# Mutating an antibody Fv against Arabidopsis DJ1C

The antibody covers a patch of short helices and loops on protein DJ-1 homolog C (DJ1C) from Arabidopsis thaliana. On this surface, lysines and acidic side chains lie among leucines, valines and an isoleucine.

Target sequence: KKVLVPIGYGTEEIEAVVLVDVLRRAGADVTVASVEQKLEVEGSSGTRLLADVLISKCADQVYDLVALPGGMPGAVRLRDCEILEKIMKRQAEDKRLYGAISMAPAITLLPWGLLTRKRTTGHPAFFGKLPTFWAVKTNIQISGELTTSRGPGTSFQFALSLAEQLF

Starting Fv: VH: EVQLVQSGAEVKKPGASVKVSCKASGYTFTSYYIHWVRQAPGQGLEWIGGINPSGGYTWYRRKFQGRVTMTADTSTSTVYMELSSLRSEDTAVYYCAREPYYFSGWDYWGQGTLVTVSS VL: DVQVTQSPSSLSASVGDRVTITCRSSQSLLYSSGKTYLSWYLHKPGKAPQLLIYEVSNRFSGVPDRFSGSGSGTDFTLTISSLQPEDFATYYCQQSYSTPYTFGQGTKVEIK

Predicted starting complex, target first:
Amino acid sequence: KKVLVPIGYGTEEIEAVVLVDVLRRAGADVTVASVEQKLEVEGSSGTRLLADVLISKCADQVYDLVALPGGMPGAVRLRDCEILEKIMKRQAEDKRLYGAISMAPAITLLPWGLLTRKRTTGHPAFFGKLPTFWAVKTNIQISGELTTSRGPGTSFQFALSLAEQLF
Amino acid sequence: EVQLVQSGAEVKKPGASVKVSCKASGYTFTSYYIHWVRQAPGQGLEWIGGINPSGGYTWYRRKFQGRVTMTADTSTSTVYMELSSLRSEDTAVYYCAREPYYFSGWDYWGQGTLVTVSS
Amino acid sequence: DVQVTQSPSSLSASVGDRVTITCRSSQSLLYSSGKTYLSWYLHKPGKAPQLLIYEVSNRFSGVPDRFSGSGSGTDFTLTISSLQPEDFATYYCQQSYSTPYTFGQGTKVEIK
Repeated sequence: KKVLVPIGYGTEEIEAVVLVDVLRRAGADVTVASVEQKLEVEGSSGTRLLADVLISKCADQVYDLVALPGGMPGAVRLRDCEILEKIMKRQAEDKRLYGAISMAPAITLLPWGLLTRKRTTGHPAFFGKLPTFWAVKTNIQISGELTTSRGPGTSFQFALSLAEQLF
Repeated sequence: EVQLVQSGAEVKKPGASVKVSCKASGYTFTSYYIHWVRQAPGQGLEWIGGINPSGGYTWYRRKFQGRVTMTADTSTSTVYMELSSLRSEDTAVYYCAREPYYFSGWDYWGQGTLVTVSS
Repeated sequence: DVQVTQSPSSLSASVGDRVTITCRSSQSLLYSSGKTYLSWYLHKPGKAPQLLIYEVSNRFSGVPDRFSGSGSGTDFTLTISSLQPEDFATYYCQQSYSTPYTFGQGTKVEIK
């Protein structure tokens, strides 16, 4: 099973590292891709993360799961990456799994139009930006191919839910 | 001095496989991507795929997915490209090329390896 | 897939001439960082390709200043201000914005 976890400047380290660690321990082939112009990326709390590749190398690959960590400005950096937007739209169009935690549902997925008619949850500070009828306050929310979660404190639950869906 | 030295020319029959080597020297092998590009007779340059030798992560052009495998041996600073189920259309000169992490130009290329596929 | 198309396919020129080669991309090569991922290579028969220009306008180390690159977004130009005998080659533009990475079809420069 191939998994993409994109990261950028200001990505939430707990959310990113837990995703990668849990999914790799479950047996997934996880690629960490930087949306920046270098492999070393500083997270939201100053931790330096080393990606496996730049996102440009991922553009024409097929992933069984794409999982987005949150963080500020991390979620904005992911939102602004046109290559990642195309990957995610293709993921959703092909009904392959994708996930977003914390700020990523509201900041990253919503502008891409990927929350249409999907029950979603997200970071409490950004919950009001989600479509009112579809927003829910659960720790994990699965809506078809989309899984969403709230923040660093739900990172293990989020990653384990994705692992269960992959295998 | 940065060098990429490739293995010698190969003649293969349809259906066989070929494995081309690219030995790097003069730089830190695990700090640069390696790409493979081919040029068929009378044709332009065609990108096949690439590898990050740090960790062995690969990405292949879709038309080669399932027929190409790229590997890196950090102990010998060598990248390999194996292309299977060869066809006459695979006759080409195959090049390896280095891409720095810090700019997008492919700055050093191997000398090329001619692979001929004929019945 | 991002395609790049060169014009002309071939040209003949004399030593000392100004030569211009164009490259057009099917989409913008401008990344959110502000960088634009277009490169130019020189390729002589029997030799490995050689990097001339990266990121539109940056000359690679050792490339003579008669070579210059310009352009933005989707339209790019390689200029040789005064053609020299060693400049006989096929020239390729290449996008490295996203995979699959693609080259133009090439422009063969021949001396009259």

All structures and outcomes described here come from computation, and none from experiment. Numbering runs sequentially along each chain, without an antibody numbering scheme. Binder residues are marked VH or VL, and unmarked residues belong to the target.

In the starting complex, target Lys57 forms a salt bridge with VH Glu99 and is surrounded by VH Tyr33, VH Trp59, VL Thr99 and VL Tyr101. CDR-H2 reaches Asp52 and Val53, while the VL loops cover Glu82, Ile83 and Lys86. Each variant is built on the baseline, the best design so far, and compared with it.

## VH Y33N, VH H35E and VL T99Q

Together, these mutations are predicted to be very harmful and are discarded. VH Tyr33 had hydrogen-bonded to the Leu54 backbone, and VL Thr99 to Asp60 and the backbone of Ser56, Lys57 and Ala59, while VH His35 only grazed Lys57. The variant cannot be placed reliably on the target. Disturbing those bonds is a plausible cause, but no single mutation can be blamed.

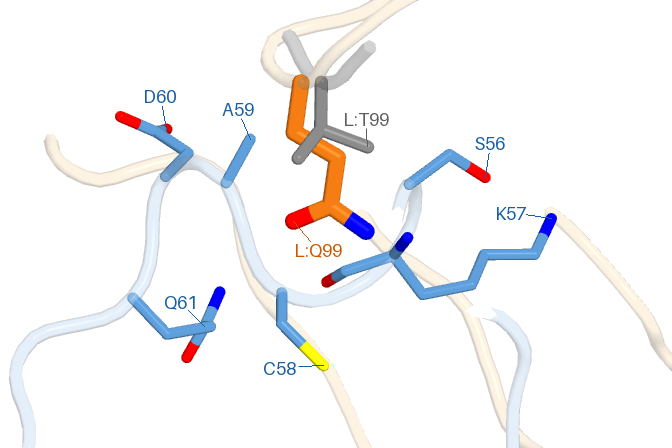
VL T99Q beside target Ser56 to Gln61, with the old side chain gray, the new one orange and target residues blue. Dashes in these pictures mark polar contacts in a single prediction; the text follows the consensus of the predictions, so the two can differ.

## VH F103L, VH G105Y and VH W106F

This CDR-H3 variant is predicted to diminish binding sharply, so the starting design stays. None of the original residues touches the target steadily, and the new binding geometry is uncertain. Contacts do not explain the loss, although the loop may have changed shape.

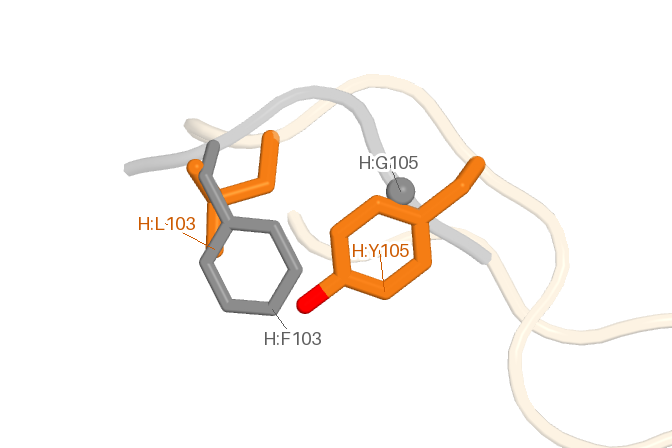
VH F103L and G105Y, with no target residue near enough to draw.

## VH G55S, VH W59F, VH F103E, VL S96Y and VL S98E

These five mutations are predicted to boost binding greatly, and all enter the baseline. VH Glu103 makes contacts that the phenylalanine lacked: a salt bridge with Lys57, a hydrogen bond to Ser56 and packing against Leu54. VL Glu98 keeps the serine's contact with Ile83, reaches Ala59 and pairs with Lys86.

VH Ser55 adds a hydrogen bond to the Asp52 backbone, VH Phe59 keeps Lys57 but loses Val53, and VL position 96 stays out of steady contact. Matching two lysines with carboxylates is a likely source of the gain, though the contributions cannot be separated.

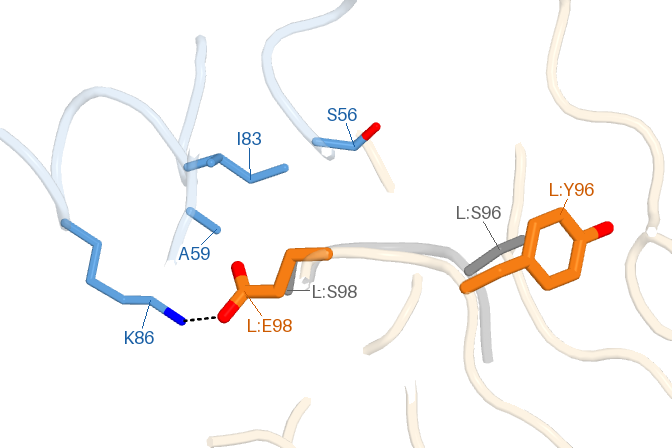
VL S98E and S96Y with target Ser56, Ala59, Ile83 and Lys86.

## VH Y57W and VH E103D

The pair is predicted to be slightly harmful and is not kept. VH Asp103 preserves the glutamate's contacts. The larger ring of VH Trp57 extends its packing from Thr31 and Val53 to Val30 and Asp52, while VH Ser55 loses its bond to Asp52. A broader contact does not guarantee a better design.

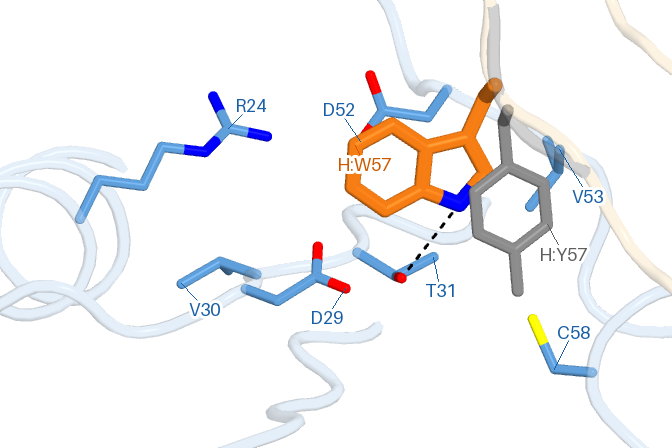
VH Y57W near target Val30, Thr31, Asp52 and Val53.

## VH E103D and VL S33Y

This combination is predicted to be helpful and becomes the baseline. VH Asp103, one methylene shorter than glutamate, still holds Ser56 and Lys57 but trades Leu54 for packing and hydrogen bonds with Gln37. VH Tyr102 also settles against Gln37, whereas VL Tyr33 loses the serine's contact there. The gain may reflect CDR-H3 taking over this glutamine from CDR-L1.

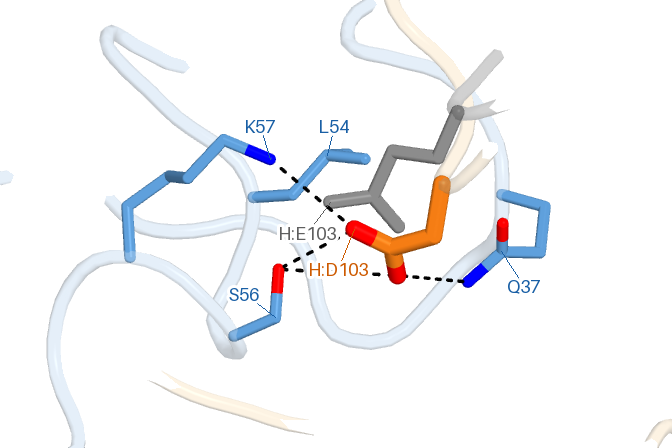
VH E103D among target Gln37, Leu54, Ser56 and Lys57.

## VL Y33S and VL T36N

These CDR-L1 mutations are predicted to be harmless, but bring no gain and are left out. Neither position has a steady target contact before or after. The ease of removing VL Tyr33 suggests that VH Asp103 mattered more in the previous variant.

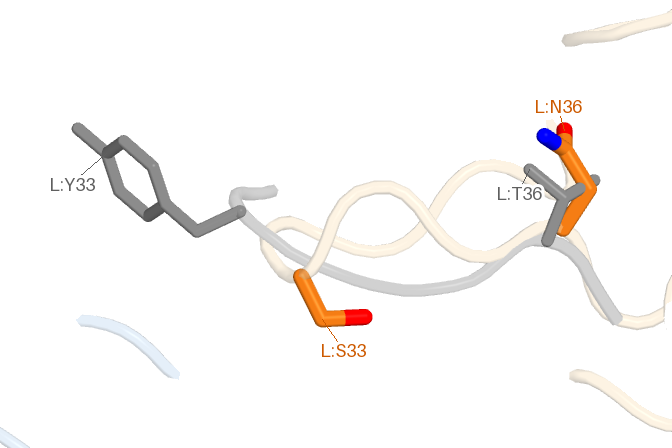
VL Y33S and T36N, with no target residue within drawing range.

## VL Y33S and VL T99I

Paired with VL T99I, the same reversion is predicted to diminish binding, and the baseline stands. VL Ser33 only brushes Gln37. VL Ile99 keeps the backbone-to-backbone bond with Ser56 and rests against Lys57, Ala59 and Gln61, but lacks threonine's hydroxyl and its hydrogen bonds to Asp60 and the target backbone. Nonpolar packing appears to be a poor substitute for that network.

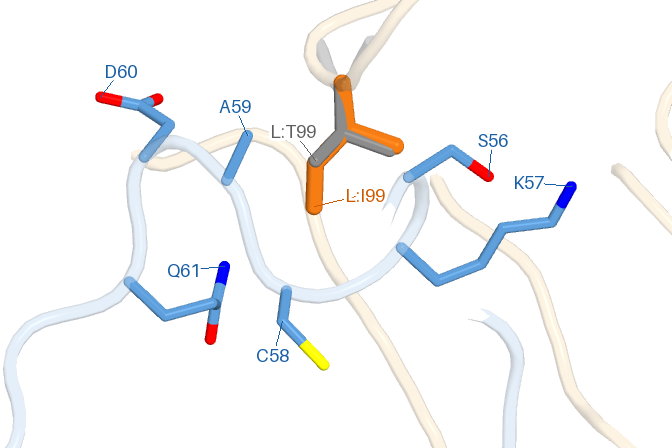
VL T99I against target Ser56 to Gln61.

## VH Y57W, VH Y101H and VL T99Y

This variant is predicted to be severely harmful and is dropped. It alters three contacts at once: VH Tyr57 with Thr31, Asp52 and Val53, VH Tyr101 with Leu39, and the VL Thr99 network. A tyrosine may be too bulky for the threonine's site, but no dependable model of the complex emerges to show it.

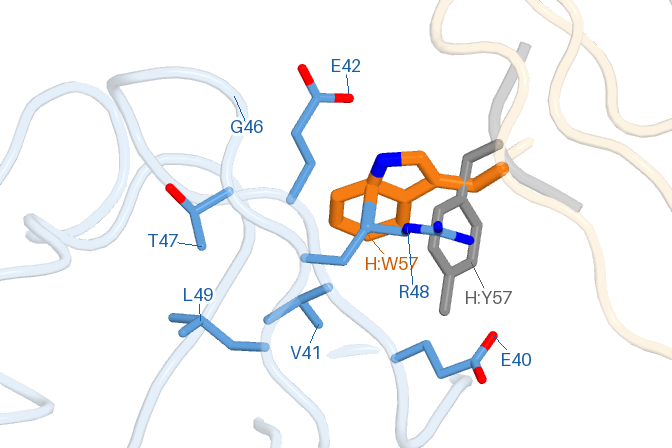
VH Y57W near target Glu40 to Glu42 and Gly46 to Leu49, with the old binder superimposed on the new pose.

## VH R62Q, VH W106F, VL Y31R and VL Y33S

The four mutations are predicted to boost binding slightly, and all are carried forward. VL Arg31 replaces the tyrosine's packing against Ile83 with glancing contacts, and framework residue VH Gln62 remains at the fringe near Asp60. The other two positions make no steady contact. Since CDR-L3 also loses hydrogen bonds to Glu82, Ala59 and Ser56, the contacts do not account for the improvement.

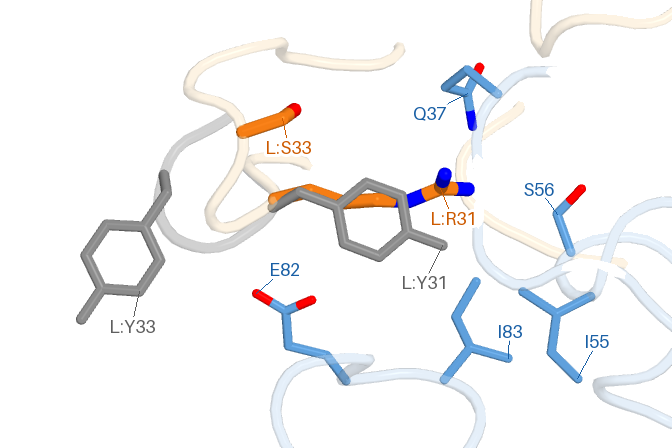
VL Y31R and Y33S with target Gln37, Ser56, Glu82 and Ile83.

## VH Y57L and VL Y97M

Replacing both tyrosines is predicted to be harmless, and the baseline is unchanged. VH Leu57 loses the hydrogen bond to Thr31 yet still covers Thr31, Asp52 and Val53, so packing may matter more here than the hydroxyl. VL Met97 only skims Ile83, where the ring had packed.

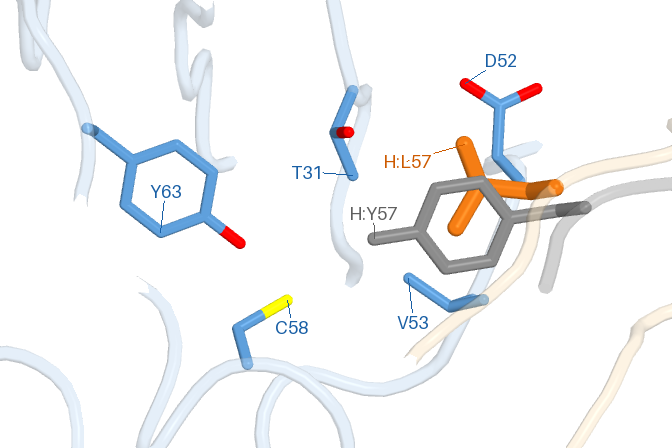
VH Y57L over target Thr31, Asp52 and Val53.

## VH Q62R and VL S32K

Predicted binding hardly moves with this pair, and neither mutation is adopted. VH Arg62 stays peripheral. VL Lys32 keeps its backbone bond to Glu82 and exchanges the serine's side-chain bond for packing and a salt bridge with Asp80, apparently an even trade.

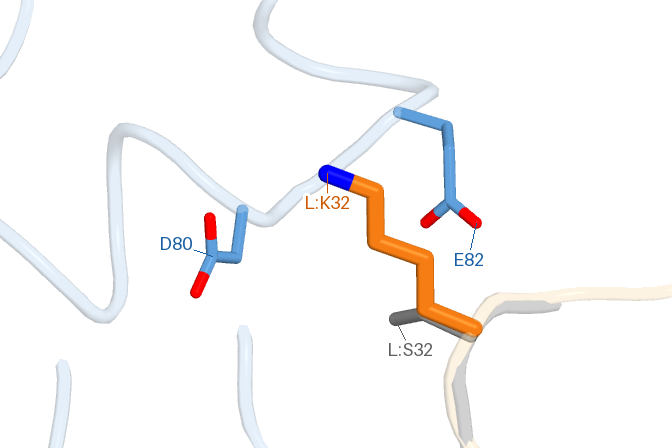
VL S32K beside target Asp80 and Glu82.

## VH Q62R

Alone, this reversion is predicted to be harmless, and the baseline keeps its glutamine. Both side chains only graze Asp60, with arginine also brushing Val62, which may be why the charge matters so little.

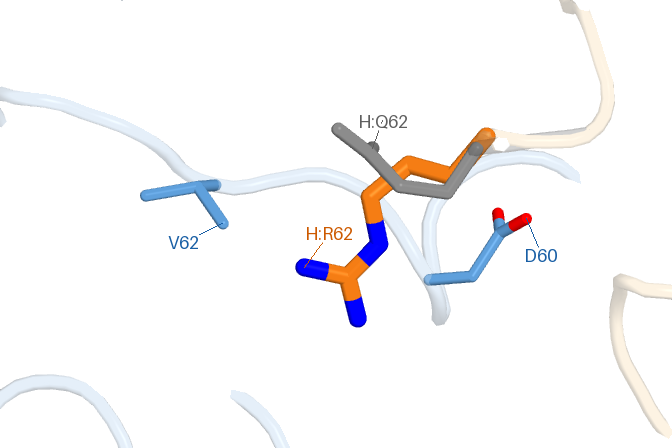
VH Q62R near target Asp60 and Val62.

## VH Q62R and VH F106W

Restoring both original residues is predicted neither to boost nor to diminish binding, so the baseline holds. Neither restored residue contacts the target steadily. VH position 106 seems to accept either ring, which points to VH F103L or VH G105Y as the likelier cause of the earlier CDR-H3 loss.

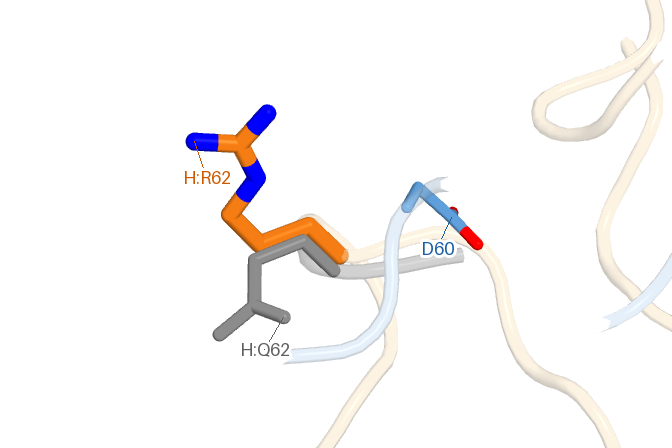
VH Q62R with target Asp60.

## VH Q62R and VL Q27E

This variant is predicted to be harmless, with no advantage to carry forward. VH Arg62 is again marginal, while VL Glu27 turns a hydrogen bond with Lys86 into a salt bridge. Because VL Glu98 already pairs with that lysine, a second carboxylate may add little.

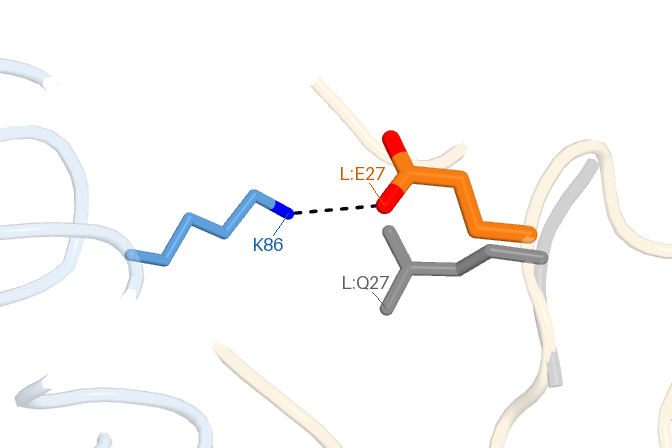
VL Q27E beside target Lys86.

## The final design and what DJ1C asks of a binder

The best design carries VH G55S, W59F, R62Q, F103D and W106F, with VL Y31R, S96Y and S98E. It is predicted to bind far better than the starting Fv, and its interface is modelled with confidence.

Final Fv: VH: EVQLVQSGAEVKKPGASVKVSCKASGYTFTSYYIHWVRQAPGQGLEWIGGINPSSGYTFYRQKFQGRVTMTADTSTSTVYMELSSLRSEDTAVYYCAREPYYDSGFDYWGQGTLVTVSS VL: DVQVTQSPSSLSASVGDRVTITCRSSQSLLRSSGKTYLSWYLHKPGKAPQLLIYEVSNRFSGVPDRFSGSGSGTDFTLTISSLQPEDFATYYCQQYYETPYTFGQGTKVEIK

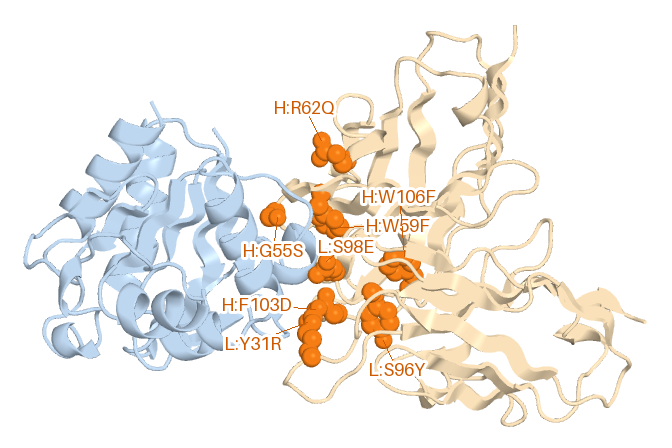
The final complex, with the target pale blue, the binder pale orange and side chains that differ from the start as orange spheres.

The predictions favor an interface centered on target Lys57, with carboxylates at VH 99 and 103 and aromatic rings at VH 33, VH 59 and VL 101. Aspartate at VH 103 also links Ser56 and Gln37, and glutamate at VL 98 meets Lys86. VL 99 appears to need a small hydroxyl-bearing side chain such as threonine, while VH 57 can cover Thr31 and Val53 with tyrosine or leucine.

They argue against replacing VL Thr99, since every variant that does so fares worse, although always alongside other mutations. The same caution applies to tryptophan at VH 57 and to the combinations that remove VH Tyr33, VH Tyr101 or VH Gly105. Extra salt bridges at the rim, from VL 27 or VL 32, bring no predicted benefit.